# Nanobody mutations against a putative DNA-binding protein from Chitinophagaceae

The starting design was a nanobody (VHH) that sat across helices and neighbouring loops of the target, a putative DNA-binding protein from Chitinophagaceae (possibly a single domain of it).

Target: MAKHVIDRLDRLDNLIRTKSTGTPQDLANKLNISRSTLYEYIGLLKSMGAPISFCRRRNSFYYEVEGKFHFNFKAS

Starting design: DVQLQESGGGSVQAGGSLTLSCTASGLISKYPLMGWYRQAPGKERELIATILGGTATDYKDSVQGRFIITRDNTGDNTKSTVTLQMNRLKPEDTAVYYCNTFSFRTRTETWGQGTRVTVSS

Predicted structure:
Amino acid sequence: MAKHVIDRLDRLDNLIRTKSTGTPQDLANKLNISRSTLYEYIGLLKSMGAPISFCRRRNSFYYEVEGKFHFNFKAS
Amino acid sequence: DVQLQESGGGSVQAGGSLTLSCTASGLISKYPLMGWYRQAPGKERELIATILGGTATDYKDSVQGRFIITRDNTGDNTKSTVTLQMNRLKPEDTAVYYCNTFSFRTRTETWGQGTRVTVSS
């Protein structure tokens, strides 16, 4: 169950960390998901403590404080 | 600890509909990943539908367009109910259906006991 969500979260995390997301619509397109789904994933990252903001100058989401998520997981 | 209660299984004729329900209690996170697996006799358990939050759904191709997963996200973080609406059922949908949840915060996976669905031709 979690693997495909984890794969999307890893990619989302990388794009945010490298400031390479584009607009919300660009990011949704890159991940092949709807904007509604994208905001659910962003909400998940925020609920886990990620300080995500959007920069109009860079046209990207970014972390306000540098950090990295690790989503490696084995089901018990 | 999260606990899962499934209901709604039973027998129907091909072309019929059933609604499965799964209530998760003891949730400590607003955003658990929840979903449904099924296991037909002699086959491996397969993931068929997932929901993250209220709107982030994914479906296996074999059920896309026939099954609908929805979630009641109350303002209370202690309970969540996920529903699987199964339409235009086929004999090959016969299986034990399992509710599953995964918490990203605690990295734990919880399984329901399963509910049997039988579709007669």

Numbering is sequential along each chain, with no antibody scheme. The binder's CDR1 and nearby framework covered the target's N-terminus, and CDR1 also reached Gly43 and Leu44. CDR2 lay along the target helix bearing Glu40 and Tyr41 and formed a salt bridge to Arg8. CDR3 met the target's Leu9, Leu44 and the loop around His70.

All structures and outcomes here were computed, and none was measured. Each trial mutated the best design so far, the incumbent, and was compared with it.

Trial 1. L33R replaced a CDR1 leucine that packed against the target's Met1, Ala2 and Val5. The modelled interface deteriorated, and the starting design remained the incumbent. No reliable pose emerged, probably because a long, charged side chain suited this close, nonpolar spot poorly.

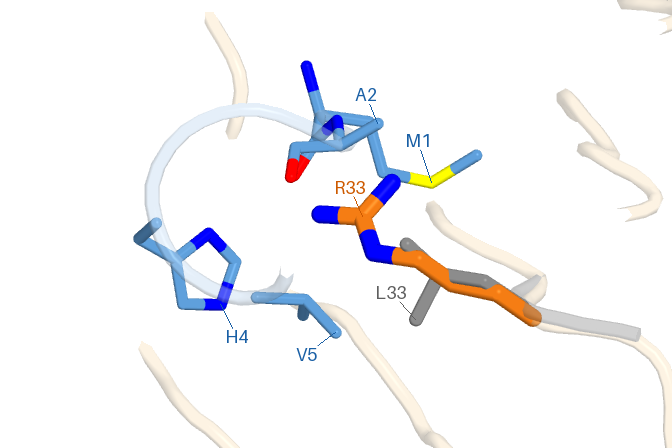
L33R laid onto the earlier pose near target Met1, Ala2, His4 and Val5, with the old side chain gray, the new one orange and target residues blue. Only one of the repeated predictions is pictured each time, with dashes for its possible hydrogen bonds; the text follows the consensus of the predictions, so the two can differ.

Trial 2. F102W enlarged a CDR3 ring that lay against the target's Ala2 and Phe73. The modelled interface improved, and the mutation was carried forward. Trp102 packed on Met1 and Ile6 instead, while the binder's Tyr37 gained a hydrogen bond to the Ala2 backbone. The target's N-terminus may have been better seated as a result.

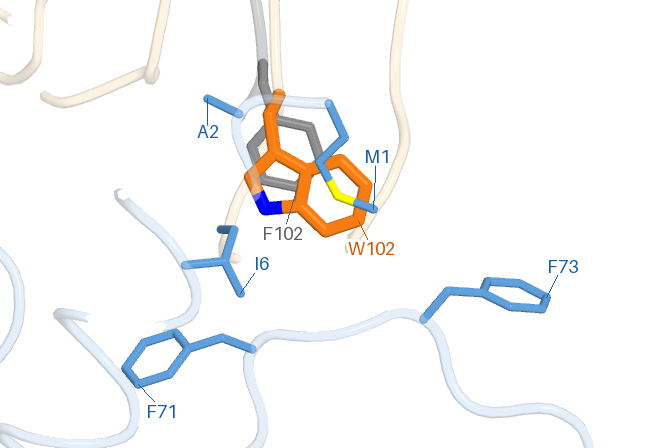
F102W with target Met1, Ala2, Ile6, Phe71 and Phe73.

Trial 3. L52W changed a CDR2 leucine resting on the target's Tyr41 and Leu44. The modelled interface deteriorated sharply, so Leu52 stayed. The variant could not be placed with confidence; the indole was probably too bulky for the space against the helix.

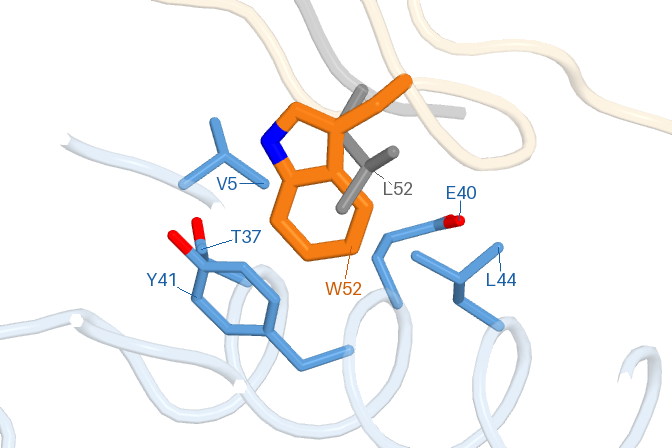
L52W with target Val5, Thr37, Glu40, Tyr41 and Leu44.

Trial 4. Y31K swapped out a CDR1 tyrosine that touched the target's Leu44 and Ser47. The modelled interface held level, and the incumbent was kept. Lys31 found no lasting contact, which suggested that the ring's packing had contributed little.

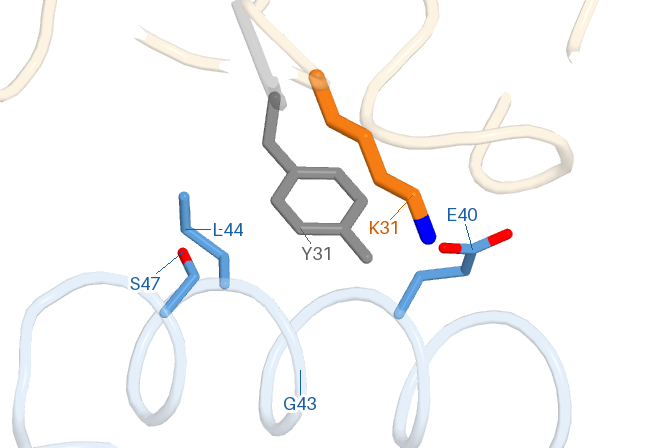
Y31K with target Glu40, Gly43, Leu44 and Ser47.

Trial 5. L52F put a phenyl ring in place of the leucine on the target's Tyr41 and Leu44. The mutation was dropped, as the modelled interface deteriorated. Phe52 kept those partners and added Val5, Leu9 and Glu40, and the binder's Asp58 gained a hydrogen bond to His4. However, binder Tyr31 came off Leu44 and Ser47, so the ring may have fitted only by shifting the nanobody.

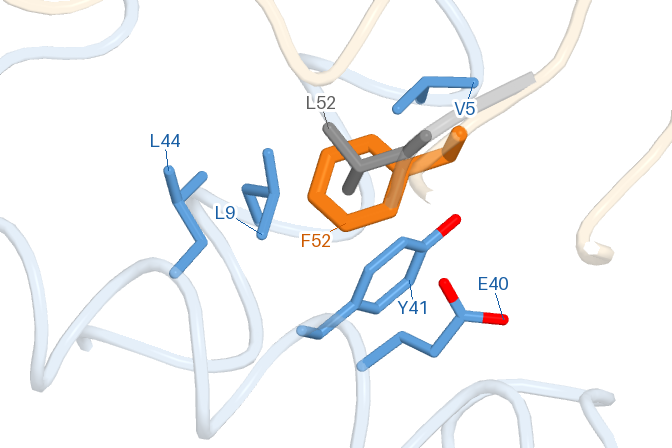
L52F with target Val5, Leu9, Glu40, Tyr41 and Leu44.

Trial 6. L52R introduced a charge where leucine met the target's Tyr41 and Leu44. A large deterioration of the modelled interface followed, and the incumbent stood. There was no dependable pose. Although the target's Glu40 was nearby, the site appeared to favor a compact hydrocarbon.

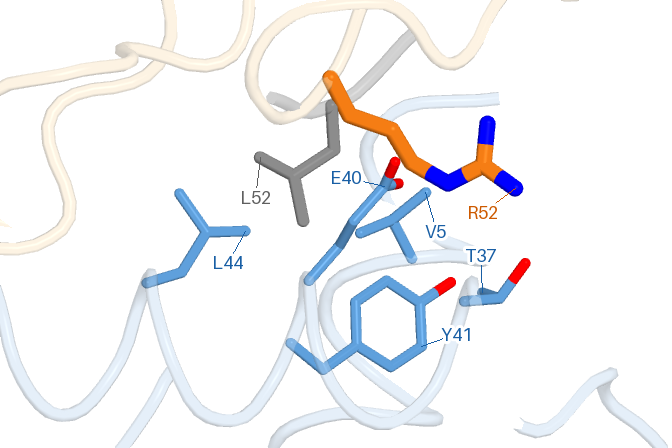
L52R with target Val5, Thr37, Glu40, Tyr41 and Leu44.

Trial 7. F104S and R107S shortened two CDR3 residues. Phe104 had nestled among the target's Ile6, Leu9, Leu44, Met48 and Phe71, while Arg107 only grazed the stretch from His70 to Lys74. The modelled interface deteriorated, and neither was kept. The pose became uncertain. Emptying a hydrophobic pocket was a plausible cause, but the two effects could not be separated.

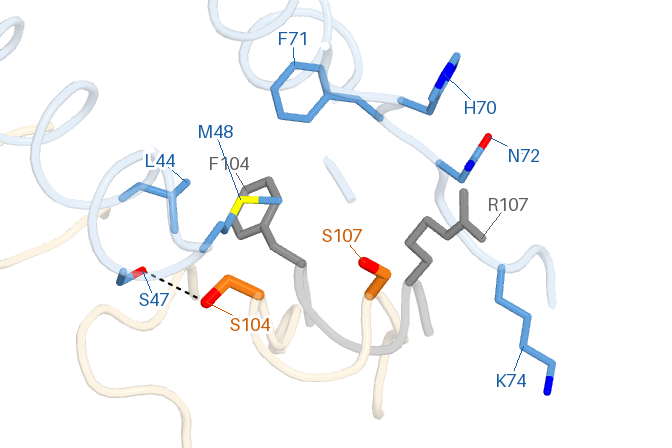
F104S and R107S with target Leu44, Ser47, Met48, His70, Phe71, Asn72 and Lys74.

Trial 8. G54R was paired with F104I. In CDR2, Gly54 had hydrogen-bonded through its backbone to the target's Glu40, and Phe104 had filled the pocket around Leu9, Met48 and Phe71. With both changed, the modelled interface deteriorated, leaving the incumbent in place. No convincing pose was found. Isoleucine may have filled the pocket poorly, though the arginine could also have been responsible.

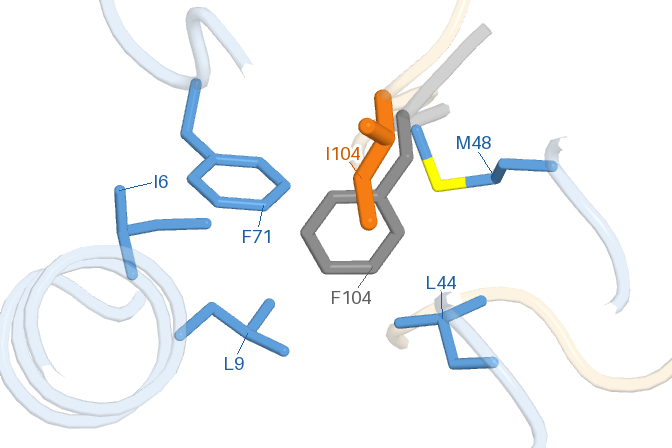
F104I with target Ile6, Leu9, Leu44, Met48 and Phe71.

Trial 9. L33F enlarged the CDR1 leucine, which in this incumbent touched the target's Val5. The modelled interface deteriorated severely, and Leu33 was retained. As with arginine, the pose was unreliable, suggesting little room for anything larger than leucine, even a nonpolar ring.

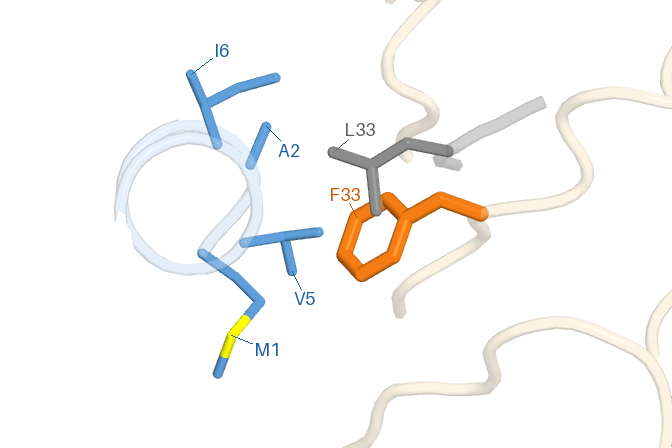
L33F with target Met1, Ala2, Val5 and Ile6.

Trial 10. G54Y added a side chain to the glycine whose backbone bonded to the target's Glu40. This time the modelled interface improved, and the variant became the incumbent. Tyr54 kept the same backbone bond and made no new contact, so the contacts did not explain the gain.

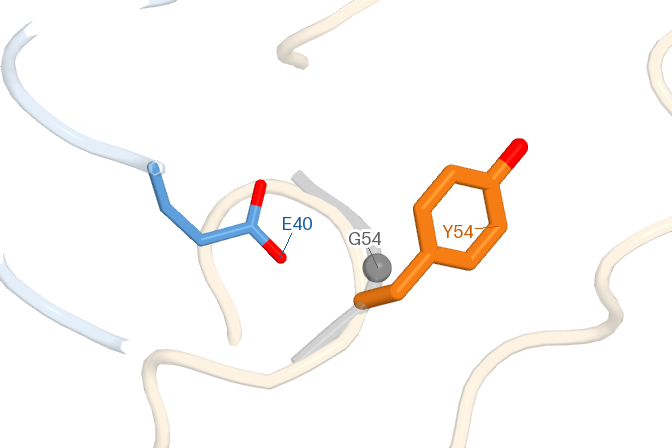
G54Y with target Glu40.

Trial 11. Y31Q replaced the CDR1 tyrosine, then lying over the target's Glu40, Gly43, Leu44 and Ser47. Little changed in the quality of the modelled interface, and Tyr31 stayed. Gln31 had no stable partner, but the binder's Pro32, Leu33 and Thr50 picked up packing on Leu44, Ala2 and His4, respectively. The ring again looked dispensable.

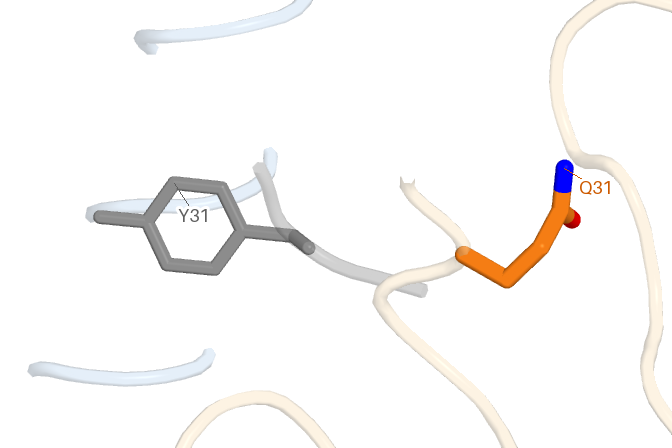
Y31Q with the old binder laid onto the new pose and no target residue near enough to draw.

Trial 12. D58A and E109A removed two carboxylates. Asp58 in CDR2 had packed on the target's His4 and formed the salt bridge with Arg8; Glu109 in CDR3 had touched Met1 and hydrogen-bonded to its backbone. The modelled interface deteriorated greatly, and both were discarded. No trustworthy pose remained. These polar links probably helped orient the binder, though their separate shares were unknown.

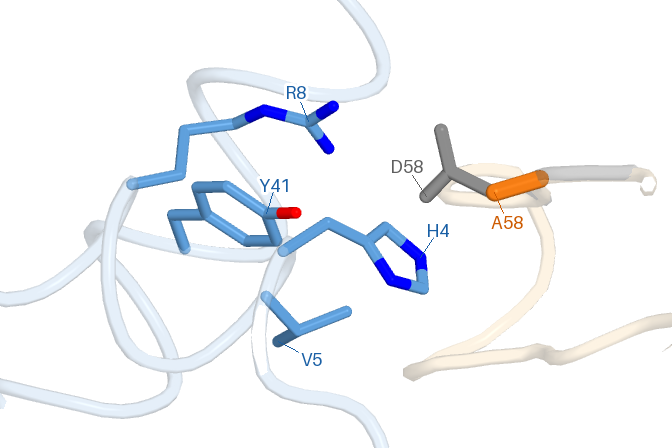
D58A laid onto the earlier pose, with target His4, Val5, Arg8 and Tyr41.

Trial 13. Y54F took the hydroxyl off the tyrosine whose backbone bonded to the target's Glu40. The modelled interface deteriorated, so the tyrosine remained. Phe54 preserved the backbone bond. The hydroxyl thus seemed to matter, perhaps by suiting an exposed position, but no contact accounted for it.

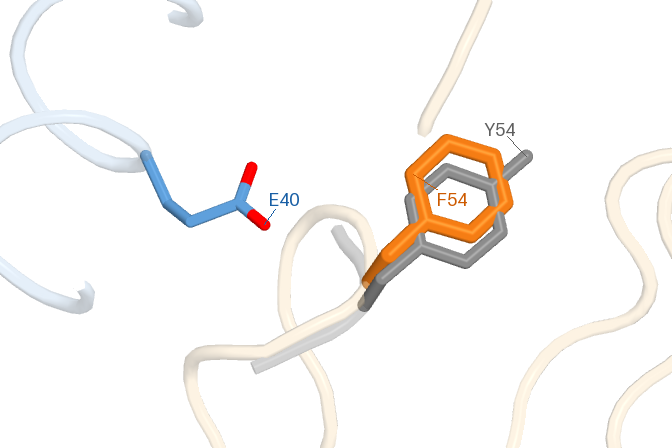
Y54F with target Glu40.

Trial 14. W102L shrank the CDR3 tryptophan that rested on the target's Met1. The modelled interface was about as good as before, and the incumbent was kept. Leu102 packed on Phe73, as did the binder's Phe104 and Arg107. The backbone of binder Glu109 bonded to Ser76, while Tyr31 lost Ser47. Contacts with the target's C-terminal tail may have compensated, so bulk at position 102 did not appear essential.

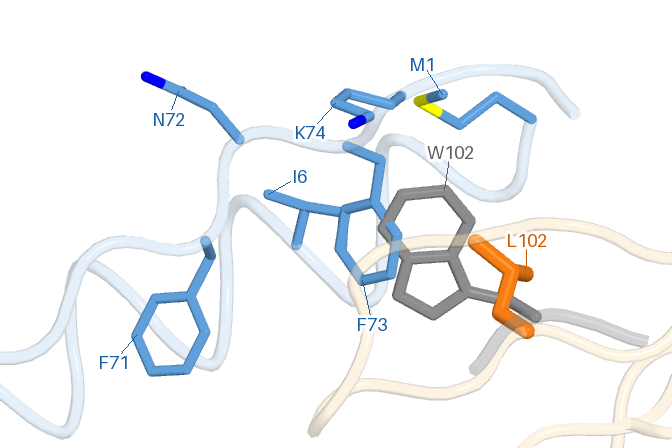
W102L with target Met1, Ile6, Phe71, Asn72, Phe73 and Lys74.

Trial 15. W102F and R107G altered CDR3 residues that touched the target's Met1 and Lys74, respectively. Together they made the modelled interface deteriorate and were dropped. Phe102 lay on Ala2, and Gly107 had no persistent contact. The binder's Leu33 and Thr50 gained packing at the target's N-terminus, while Leu47 lost Ala2. Undoing the gain of trial 2 may have contributed, as may a more flexible loop.

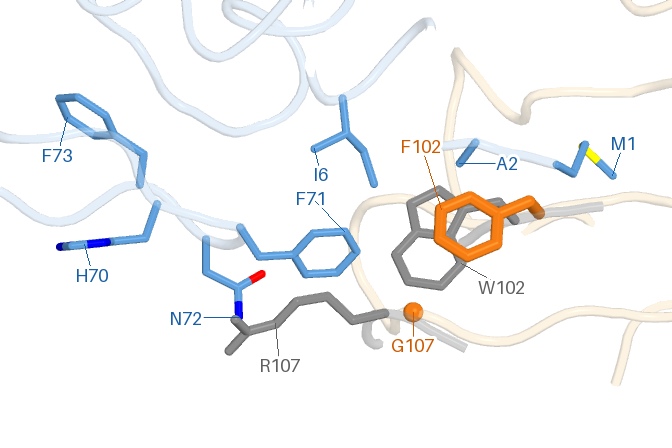
W102F and R107G with target Met1, Ala2, Ile6, His70, Phe71, Asn72 and Phe73.

Trial 16. P32N and T55S came together. Pro32 in CDR1 had no regular target contact, whereas Thr55 in CDR2 hydrogen-bonded to the target's Ser36 and Glu40. The modelled interface improved, and both mutations entered the incumbent. Asn32 also stayed clear of the target. Ser55 held Glu40 through side chain and backbone but lost Ser36, and the binder's Arg107 gained a bond to the His70 backbone. Replacing proline may have let CDR1 relax, but this trial could not assign the credit.

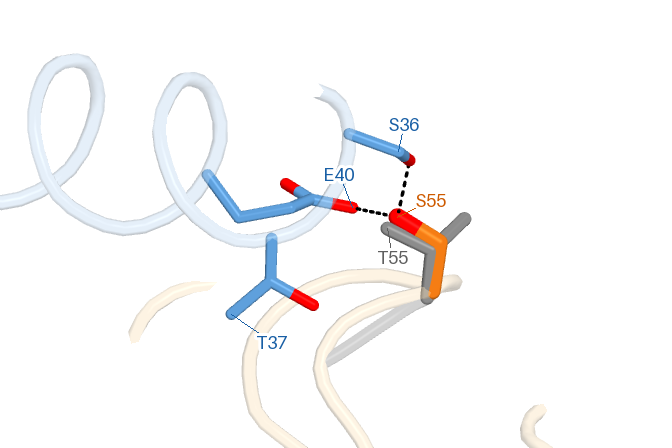
T55S with target Ser36, Thr37 and Glu40.

Trial 17. F104L altered the CDR3 residue seated among the target's Leu9, Leu44, Met48 and Phe71. The deterioration in the modelled interface was large, and Phe104 stayed. Leu104 kept the other partners but no longer reached Leu44, and a new hydrogen bond from binder Thr50 to His4 did not compensate. The pocket appeared to need the full aromatic ring, consistent with trials 7 and 8.

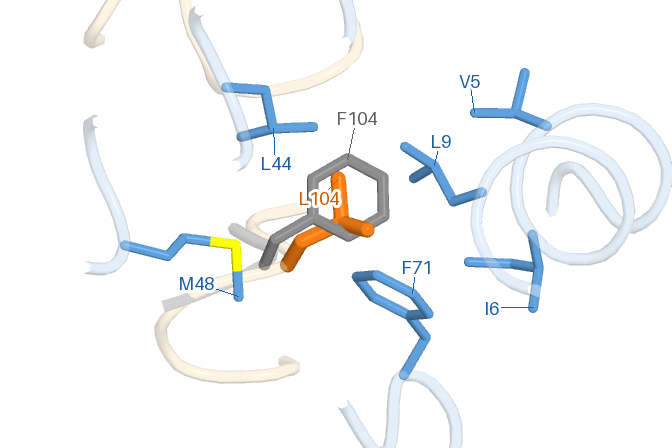
F104L with target Val5, Ile6, Leu9, Leu44, Met48 and Phe71.

Trial 18. S55T returned a methyl group to the serine bonded to the target's Glu40. The modelled interface neither improved nor deteriorated appreciably, so Ser55 was retained. Thr55 kept Glu40 and regained Ser36, and the binder's Phe104 added Ile6. Since either residue served, the gain in trial 16 probably came from P32N.

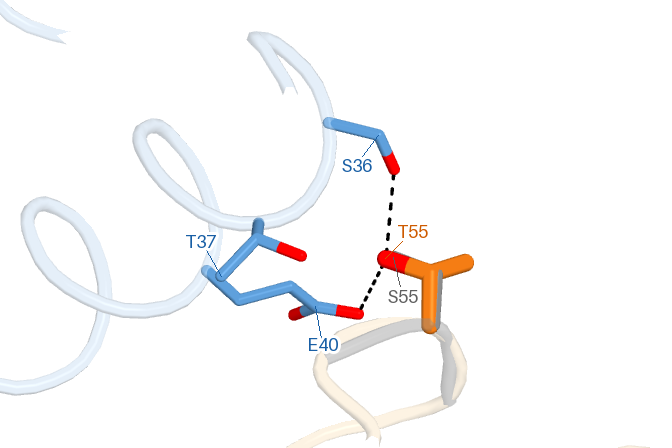
S55T with target Ser36, Thr37 and Glu40.

The best design was that of trial 16, carrying P32N, G54Y, T55S and F102W. Its modelled interface was greatly improved over the start, although the prediction was only moderately confident.

Final design: DVQLQESGGGSVQAGGSLTLSCTASGLISKYNLMGWYRQAPGKERELIATILGYSATDYKDSVQGRFIITRDNTGDNTKSTVTLQMNRLKPEDTAVYYCNTWSFRTRTETWGQGTRVTVSS

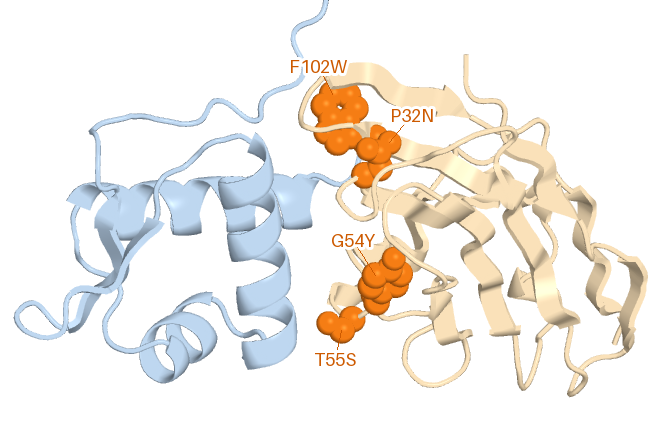
The whole final complex, with the target pale blue, the binder pale orange and side chains that differ from the start as orange spheres.

Against this target, the predictions favored a closely fitted hydrophobic core: binder Phe104 in the pocket formed by Leu9, Leu44, Met48 and Phe71, Leu52 on Tyr41 and Leu44, and Leu33 on Val5. They argued against shrinking Phe104 or putting a bulkier or positively charged residue at 33 or 52.

Around that core, they favored serine or threonine at binder position 55 to bond with the target's Glu40, and keeping the Asp58 and Glu109 pair, which faced Arg8 and Met1. Tyrosine was preferred at 54 and probably asparagine at 32, for reasons the contacts left open. Position 102 did best with tryptophan or leucine, while position 31 tolerated lysine or glutamine in place of tyrosine.